User: How can a binder grip a site that mixes greasy side chains with charges that are costly to pull out of water? The target is the putative 8-oxo-dGTP diphosphatase YtkD from Bacillota, and the design is a 69-residue minibinder.

Target: MIKVNFYDLNEELNSKLLYAVIMARYKGKWIFVKHKERTTWEIPGGHREENEYINNAASRELFEETGAKCFDIKPVCIYSVDNGESETFGQLFCAEITHLEELPDSEIGEIKLFDSIPKNLTYPLIQPHLFKKVEKYYTLDINRSEKFICRRNQQQQ

Starting binder: QRRFGEFLSQEENPEKVMLYMLEFLMENSKDEAKIARYQALYDRVEAGEANEALADEIIDLYFEMLDAQ

Co-folded model of the target and the binder:
Amino acid sequence: MIKVNFYDLNEELNSKLLYAVIMARYKGKWIFVKHKERTTWEIPGGHREENEYINNAASRELFEETGAKCFDIKPVCIYSVDNGESETFGQLFCAEITHLEELPDSEIGEIKLFDSIPKNLTYPLIQPHLFKKVEKYYTLDINRSEKFICRRNQQQQ
Amino acid sequence: QRRFGEFLSQEENPEKVMLYMLEFLMENSKDEAKIARYQALYDRVEAGEANEALADEIIDLYFEMLDAQ
């Protein structure tokens, strides 16, 4: 049975973090992406590159998959997916996009804005739990430090 | 590159996904009548009686539970 677990942010877990997942808003709605080869929606995100800090991975993936140029981004928590044989780790982020460019040439063929998470998901046993975690964060009005980024192919890697 | 959550793509086995959703529903409900309903749906899916209407019902119940949490 798949289990999604949540943990407080913890720098000691950084070496385990393989994925950055970014729940991003634009003009008051949530942005979802569709892979060119699929009919399903996904939360923006992707695998960390070698020697890449997870925060940099989140900013990079958000731009690459949505065209988000300028945004506020902050970490929310660490999550894991345990399938009974292995456990994989990622970091959840939330972002507020202020400037969205044309979609970059990537594996993503389409983006769309939704009022809430769509039901037609690539990862229906994982992504709804991630979405609700971040949505609860906003509902509880928890203040966290925000990091503003306005980028133009300015990866520091 | 591998995408996160690759292990449980919806395209691979829709019956398995439905059974998992029903297990989640049963584990996260305290209402005995709702649990009995979810178990009945589970038994139908296990028996191979799934159809589009049943899948839609299970998906709706799953997202309703998530919204309540």
């Amino acid at each position: 049975m798949i289990k999604v677990n949540f943990y407080d942010l913890n720098e000691e877990l950084n070496s385990k973090l393989l994925y950055a997942v970014i729940m991003a808003r634009y003009k008051g709605k949530w942005i979802f992406v569709k892979h060119k080869e699929r009919t399903t929606w996904e939360i923006p995100g992707g695998h960390r590159e070698e020697n890449e800090y997870i925060n940099n991975a989140a900013s990079r993936e958000l731009f690459e998959e949505t065209g988000a140029k300028c945004f506020d981004i902050k970490p929310v928590c660490i999550y894991s997916v345990d399938n009974g044989e292995s456990e994989t780790f990622g970091q959840l982020f939330c972002a507020e996009i202020t400037h969205l460019e044309e979609l970059p040439d990537s594996e993503i063929g389409e983006i769309k804005l939704f009022d809430s998470i769509p039901k037609n998901l690539t990862y229906p046993l994982i992504q709804p739990h991630l979405f609700k975690k971040v949505e609860k964060y906003y509902t509880l009005d928890i203040n966290r430090s925000e990091k503003f980024i306005c980028r133009r192919n300015q990866q520091q890697q | 590159q591998r995408r996160f959550g690759e292990f449980l793509s919806q395209e691979e086995n829709p019956e398995k996904v439905m059974l998992y959703m029903l297990e989640f529903l049963m584990e996260n409900s305290k209402d005995e009548a709702k649990i009995a309903r979810y178990q009945a749906l589970y038994d139908r899916v296990e028996a191979g009686e799934a159809n589009e209407a049943l899948a839609d019902e299970i998906i709706d119940l799953y997202f309703e539970m998530l919204d309540a949490q």

Expert: It has to cover nonpolar surface while giving buried polar groups a partner. This binder approaches with its opening loop and its first and third helices. Every structure and outcome here is computed, with no experiment to confirm it.

User: The first round changes the binder's phenylalanine 4 to valine, phenylalanine 7 to tyrosine, tyrosine 62 to isoleucine and glutamine 69 to asparagine. What happens?

Expert: The modelled interface deteriorates, so the starting design remains the baseline. Binder Phe4 originally lies against target Tyr19 and Val21, while binder Tyr62 hydrogen-bonds to target Pro124 and His129. Losing those rings may matter, but the variant cannot be placed reliably.

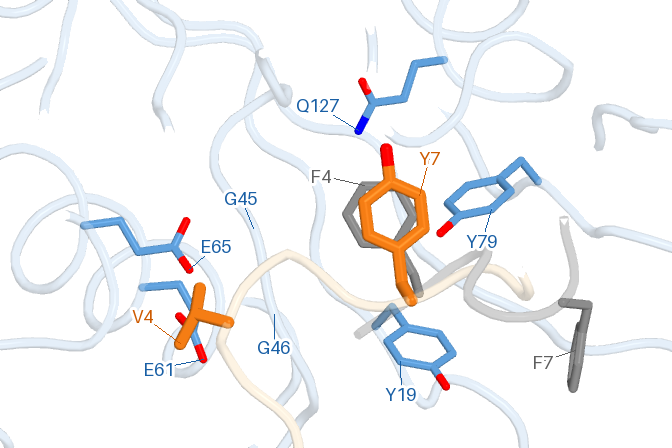
Phenylalanine 4 to valine and phenylalanine 7 to tyrosine, overlaid on the earlier pose near target Tyr19 and Tyr79, with old side chains gray, new ones orange and target residues blue. Only one of the repeated predictions is pictured each time, with dashes for its possible hydrogen bonds; the text goes by what most predictions agree on, which may be fewer bonds.

User: What about glutamate 27 to alanine, isoleucine 35 to valine and tyrosine 62 to lysine?

Expert: This comes out behind in the prediction. Of the original binder residues, only Tyr62, in the third helix, makes substantial contact, so its loss is the likeliest cause. The new pose is too uncertain to confirm that.

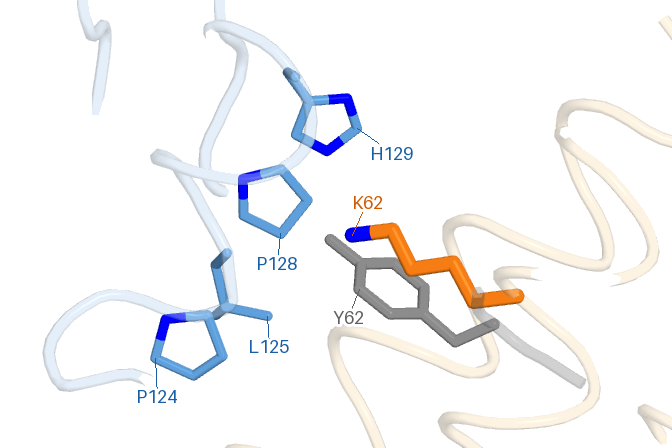
Tyrosine 62 to lysine, overlaid on the earlier pose beside target Pro124 and His129.

User: And phenylalanine 4 to tryptophan, glutamate 11 to lysine, tyrosine 20 to histidine and leucine 66 to asparagine?

Expert: It is predicted to bind worse. Binder Tyr20 covers target Met1, Ile2 and Leu125, and binder Leu66 meets target Pro128. More polar replacements may suit those surfaces poorly, though no dependable pose emerges.

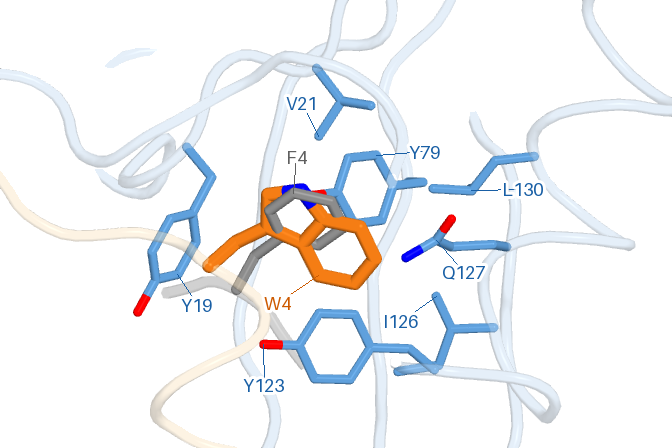
Phenylalanine 4 to tryptophan among target Val21, Tyr79 and Tyr123.

User: How do arginine 3 to lysine and leucine 8 to tyrosine fare?

Expert: The modelled interface improves greatly, and both replacements enter the baseline. Binder Arg3 pairs with target Glu42 but sits near the target's positive Arg38. Lysine's compact charged tip bridges target Glu42 and Glu65, with its chain along Ile43, Pro44 and Gly45.

In the same binder loop, Leu8 only grazes the target, whereas Tyr8 contacts target Ile2, Val81 and Ile126 and hydrogen-bonds to Asn83. Either replacement, or both, could be anchoring the loop.

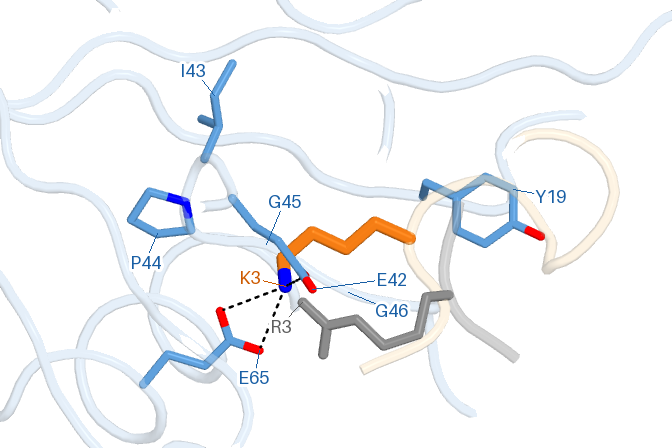
Arginine 3 to lysine beside target Glu42 and Glu65.

User: What follows from glycine 5 to asparagine, glutamine 10 to leucine and phenylalanine 63 to tryptophan?

Expert: The modelled interaction gets stronger, and all three carry forward. In the binder's third helix, Trp63 keeps phenylalanine's contacts with target Lys119 and Pro128, adds Ile117 and Leu121, and hydrogen-bonds to the Lys119 backbone. The larger ring plausibly fills this patch better, although its effect is not isolated. Binder Leu10 preserves a backbone hydrogen bond with target Thr122, and binder position 5 stays peripheral.

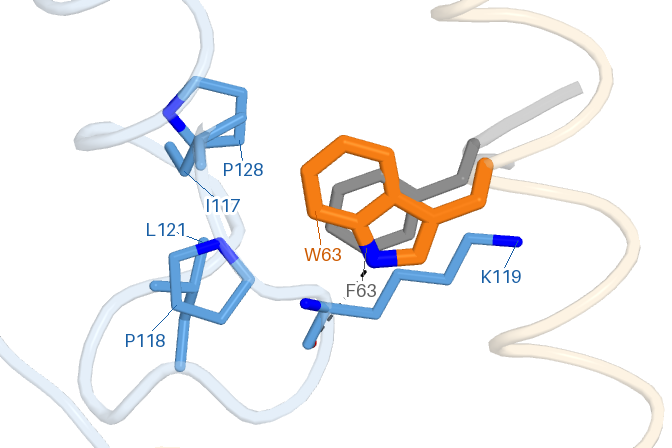
Phenylalanine 63 to tryptophan against target Ile117, Lys119, Leu121 and Pro128.

User: Next, leucine 10 to lysine and tyrosine 20 to phenylalanine?

Expert: The pair falls far behind in the prediction. It puts a charge where binder Leu10 rests on target Pro124 and removes binder Tyr20's hydroxyl. Without a trustworthy pose, the cause stays open.

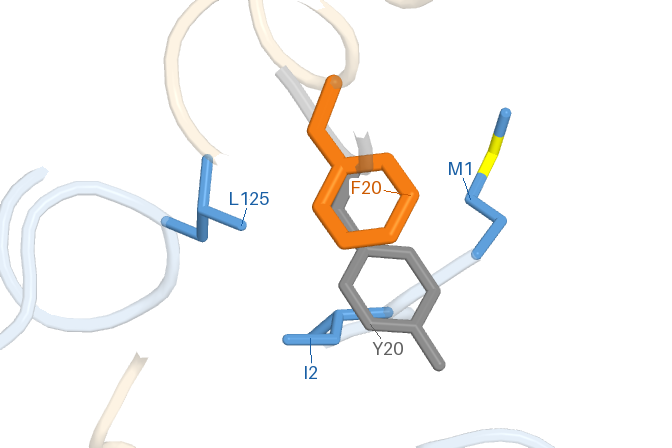
Tyrosine 20 to phenylalanine near target Met1, Ile2 and Leu125.

User: Suppose a round takes lysine 3 to arginine, phenylalanine 4 to serine, leucine 10 to arginine and tyrosine 20 to glutamate?

Expert: The modelled interface deteriorates sharply. The binder shifts, and its position 3 loses both salt bridges. Binder Phe4 nestles among target Val21, Tyr79, Tyr123, Ile126 and Leu130, whereas small, polar serine finds no lasting contact. Both losses probably loosen the loop.

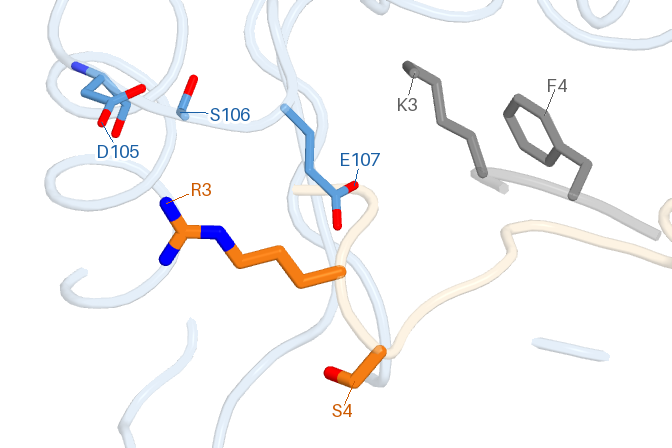
Lysine 3 to arginine and phenylalanine 4 to serine near target Asp105, Ser106 and Glu107, with the old binder overlaid on the new pose.

User: What of arginine 2 to lysine, phenylalanine 4 to leucine and tyrosine 62 to phenylalanine?

Expert: This variant is predicted to bind much worse. Binder Lys2 lacks arginine's hydrogen bond to target His35, and binder Leu4 leaves the hydrophobic pocket. Binder Phe62 still touches target Pro124 but has no hydroxyl to bond with its backbone. Even conservative replacements can remove specific interactions.

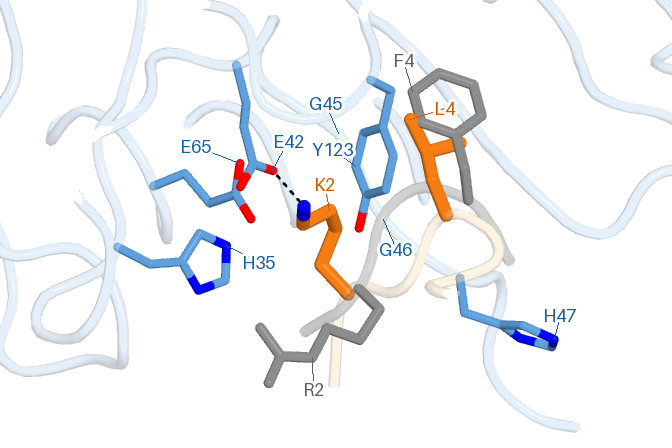
Phenylalanine 4 to leucine and arginine 2 to lysine, with target His35, Glu42 and Tyr123.

User: And glutamate 6 to leucine with leucine 66 to isoleucine?

Expert: The modelled interaction gets much weaker. Binder Glu6 forms a salt bridge with target Arg38 and a hydrogen bond with Tyr123, and leucine can supply neither. Binder Ile66 still meets target Pro128, which points suspicion toward the loop replacement.

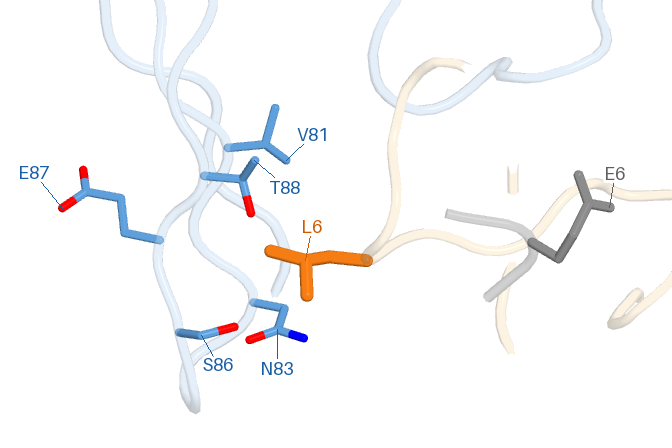
Glutamate 6 to leucine near target Val81, Asn83 and Thr88, with the old binder overlaid on the new pose.

User: How about glutamate 6 to tyrosine and tryptophan 63 to glutamine?

Expert: In the prediction, this comes out far behind. Binder Tyr6 keeps none of glutamate's contacts, and binder Gln63 merely brushes target Ile117, leaving tryptophan's patch largely uncovered. Either loss could contribute.

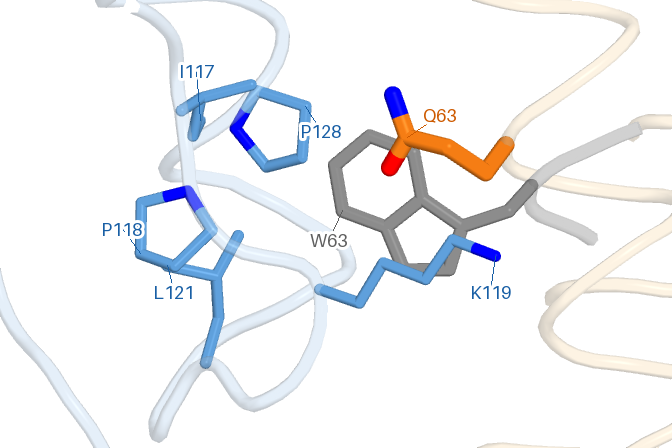
Tryptophan 63 to glutamine beside target Ile117, Leu121 and Pro128.

User: Take phenylalanine 4 to tyrosine, glutamate 6 to serine, tyrosine 8 to tryptophan and leucine 10 to glutamine. What results?

Expert: Predicted binding is much worse. The pose moves, the binder's Tyr4 and Trp8 find no stable partners, and the backbone bond to target Thr122 disappears. The larger rings may fit poorly, but four simultaneous loop replacements obscure the cause.

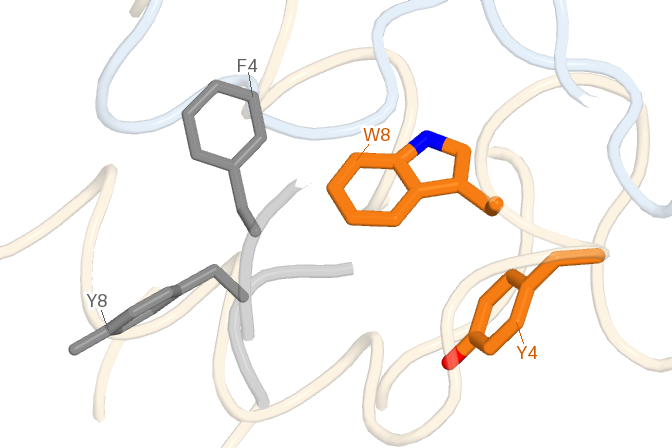
Tyrosine 8 to tryptophan and phenylalanine 4 to tyrosine, with the old binder overlaid on the new pose and no target residue close enough to draw.

User: What about phenylalanine 7 to aspartate, tyrosine 20 to leucine, phenylalanine 24 to tyrosine and aspartate 67 to glutamate?

Expert: This set comes out ahead in the prediction and becomes the baseline. Binder Glu67 gains a salt bridge to target Lys119, perhaps through its longer reach. The binder's Leu20 and Tyr24 retain their predecessors' contacts, and its Asp7 replaces a scarcely engaged ring without making steady contact itself. No replacement can take sole credit.

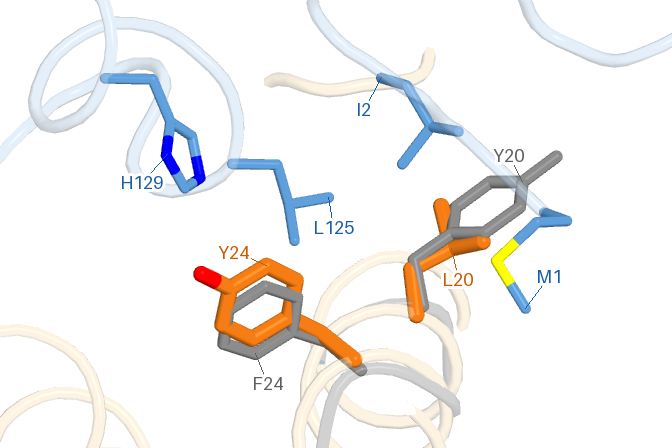
Tyrosine 20 to leucine and phenylalanine 24 to tyrosine against target Met1, Ile2, Leu125 and His129.

User: Then arginine 2 to lysine, methionine 21 to glutamate, glutamate 67 to lysine and glutamine 69 to tryptophan?

Expert: The modelled interaction weakens. Binder positions 2 and 67 lose their salt bridges to target Glu37 and Lys119, respectively. Binder Trp69 gains contact with target His129 and Lys132, apparently too little to compensate.

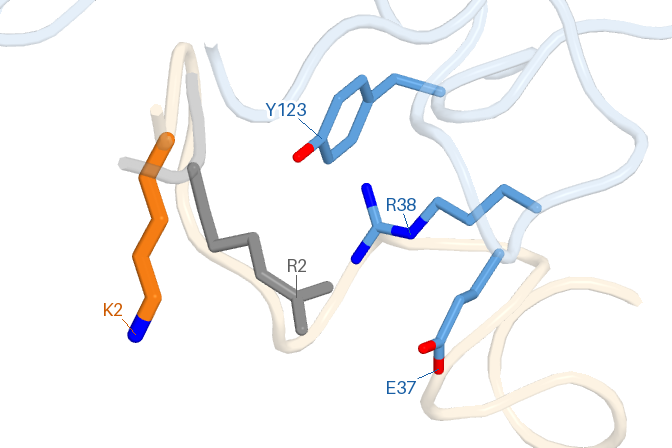
Arginine 2 to lysine near target Glu37 and Arg38.

User: What comes of glutamate 11 to proline, glutamate 12 to asparagine, glutamate 23 to phenylalanine and leucine 66 to tyrosine?

Expert: The modelled interface deteriorates badly. Binder Glu11 hydrogen-bonds to target Thr39; proline loses that bonding and may constrain the loop unfavorably. The binder's new rings at 23 and 66 reach only the same target residues as before, Met1 and Pro128.

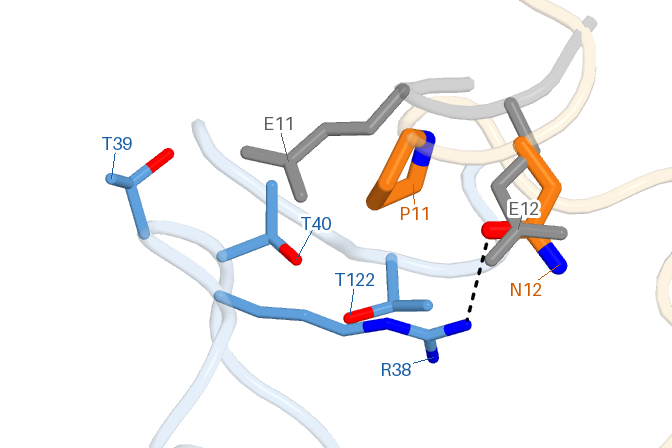
Glutamate 11 to proline and glutamate 12 to asparagine beside target Arg38, Thr39 and Thr40.

User: And lysine 3 to histidine with leucine 66 to isoleucine?

Expert: That design is predicted to bind worse. Binder His3 hydrogen-bonds to the target backbone at Ile43 and Gly45 but gives up both salt bridges, as might be expected of a shorter, mostly neutral side chain. Binder Ile66 stays on target Pro128, though it may share the blame.

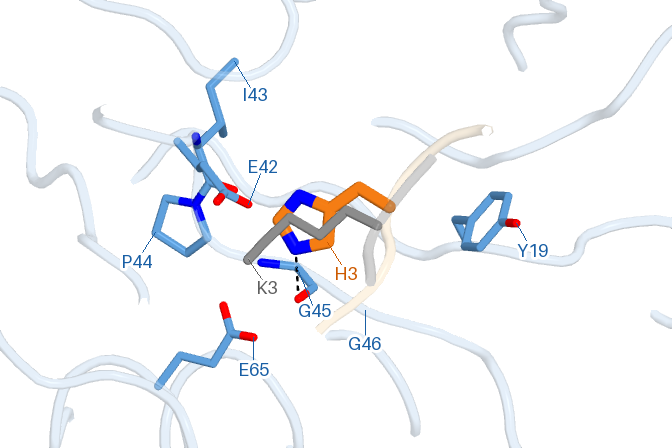
Lysine 3 to histidine among target Glu42, Ile43, Gly45 and Glu65.

User: How do glutamate 6 to alanine and tyrosine 8 to isoleucine do?

Expert: They come out behind in the prediction. Binder Ala6 loses the links to target Arg38 and Tyr123. Binder Ile8 still touches target Ile2 and Ile126 but cannot hydrogen-bond to Asn83, suggesting that the loop needs polar contacts as well as packing.

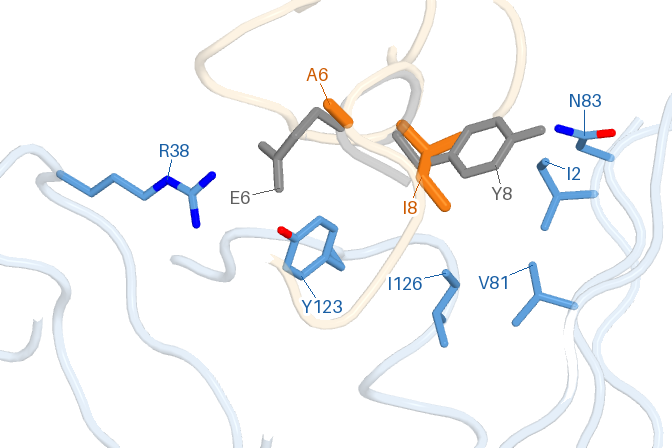
Tyrosine 8 to isoleucine and glutamate 6 to alanine, with target Arg38, Asn83, Tyr123 and Ile126.

User: Which design is best overall?

Expert: The baseline from round twelve, predicted to bind far better than the start. It carries Lys3, Asn5, Asp7, Tyr8, Leu10, Leu20, Tyr24, Trp63 and Glu67.

Final binder: QRKFNEDYSLEENPEKVMLLMLEYLMENSKDEAKIARYQALYDRVEAGEANEALADEIIDLYWEMLEAQ

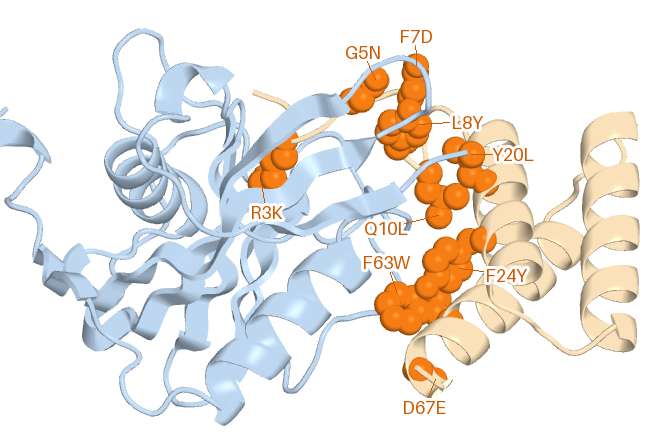
The final complex, with the target pale blue, the binder pale orange and side chains that differ from the start as orange spheres.

User: What does this target want from a binder?

Expert: In the binder's loop, the predictions favor lysine at 3 between target Glu42 and Glu65, phenylalanine at 4 in the hydrophobic pocket, and tyrosine at 8 for packing plus a hydrogen bond. The binder's Arg2, Glu6 and Glu11 complement the target's polar stretch from Glu37 to Thr40.

On the binder's helices, they favor a nonpolar side chain such as leucine at 20, tyrosine at 62 for the target's Pro124 backbone, a broad tryptophan at 63, and glutamate at 67 facing target Lys119.

Because replacements come in groups, these preferences are inferences. The predictions argue against removing the paired charges, resizing the ring at binder position 4, or assuming that a similar side chain will keep a hydrogen bond.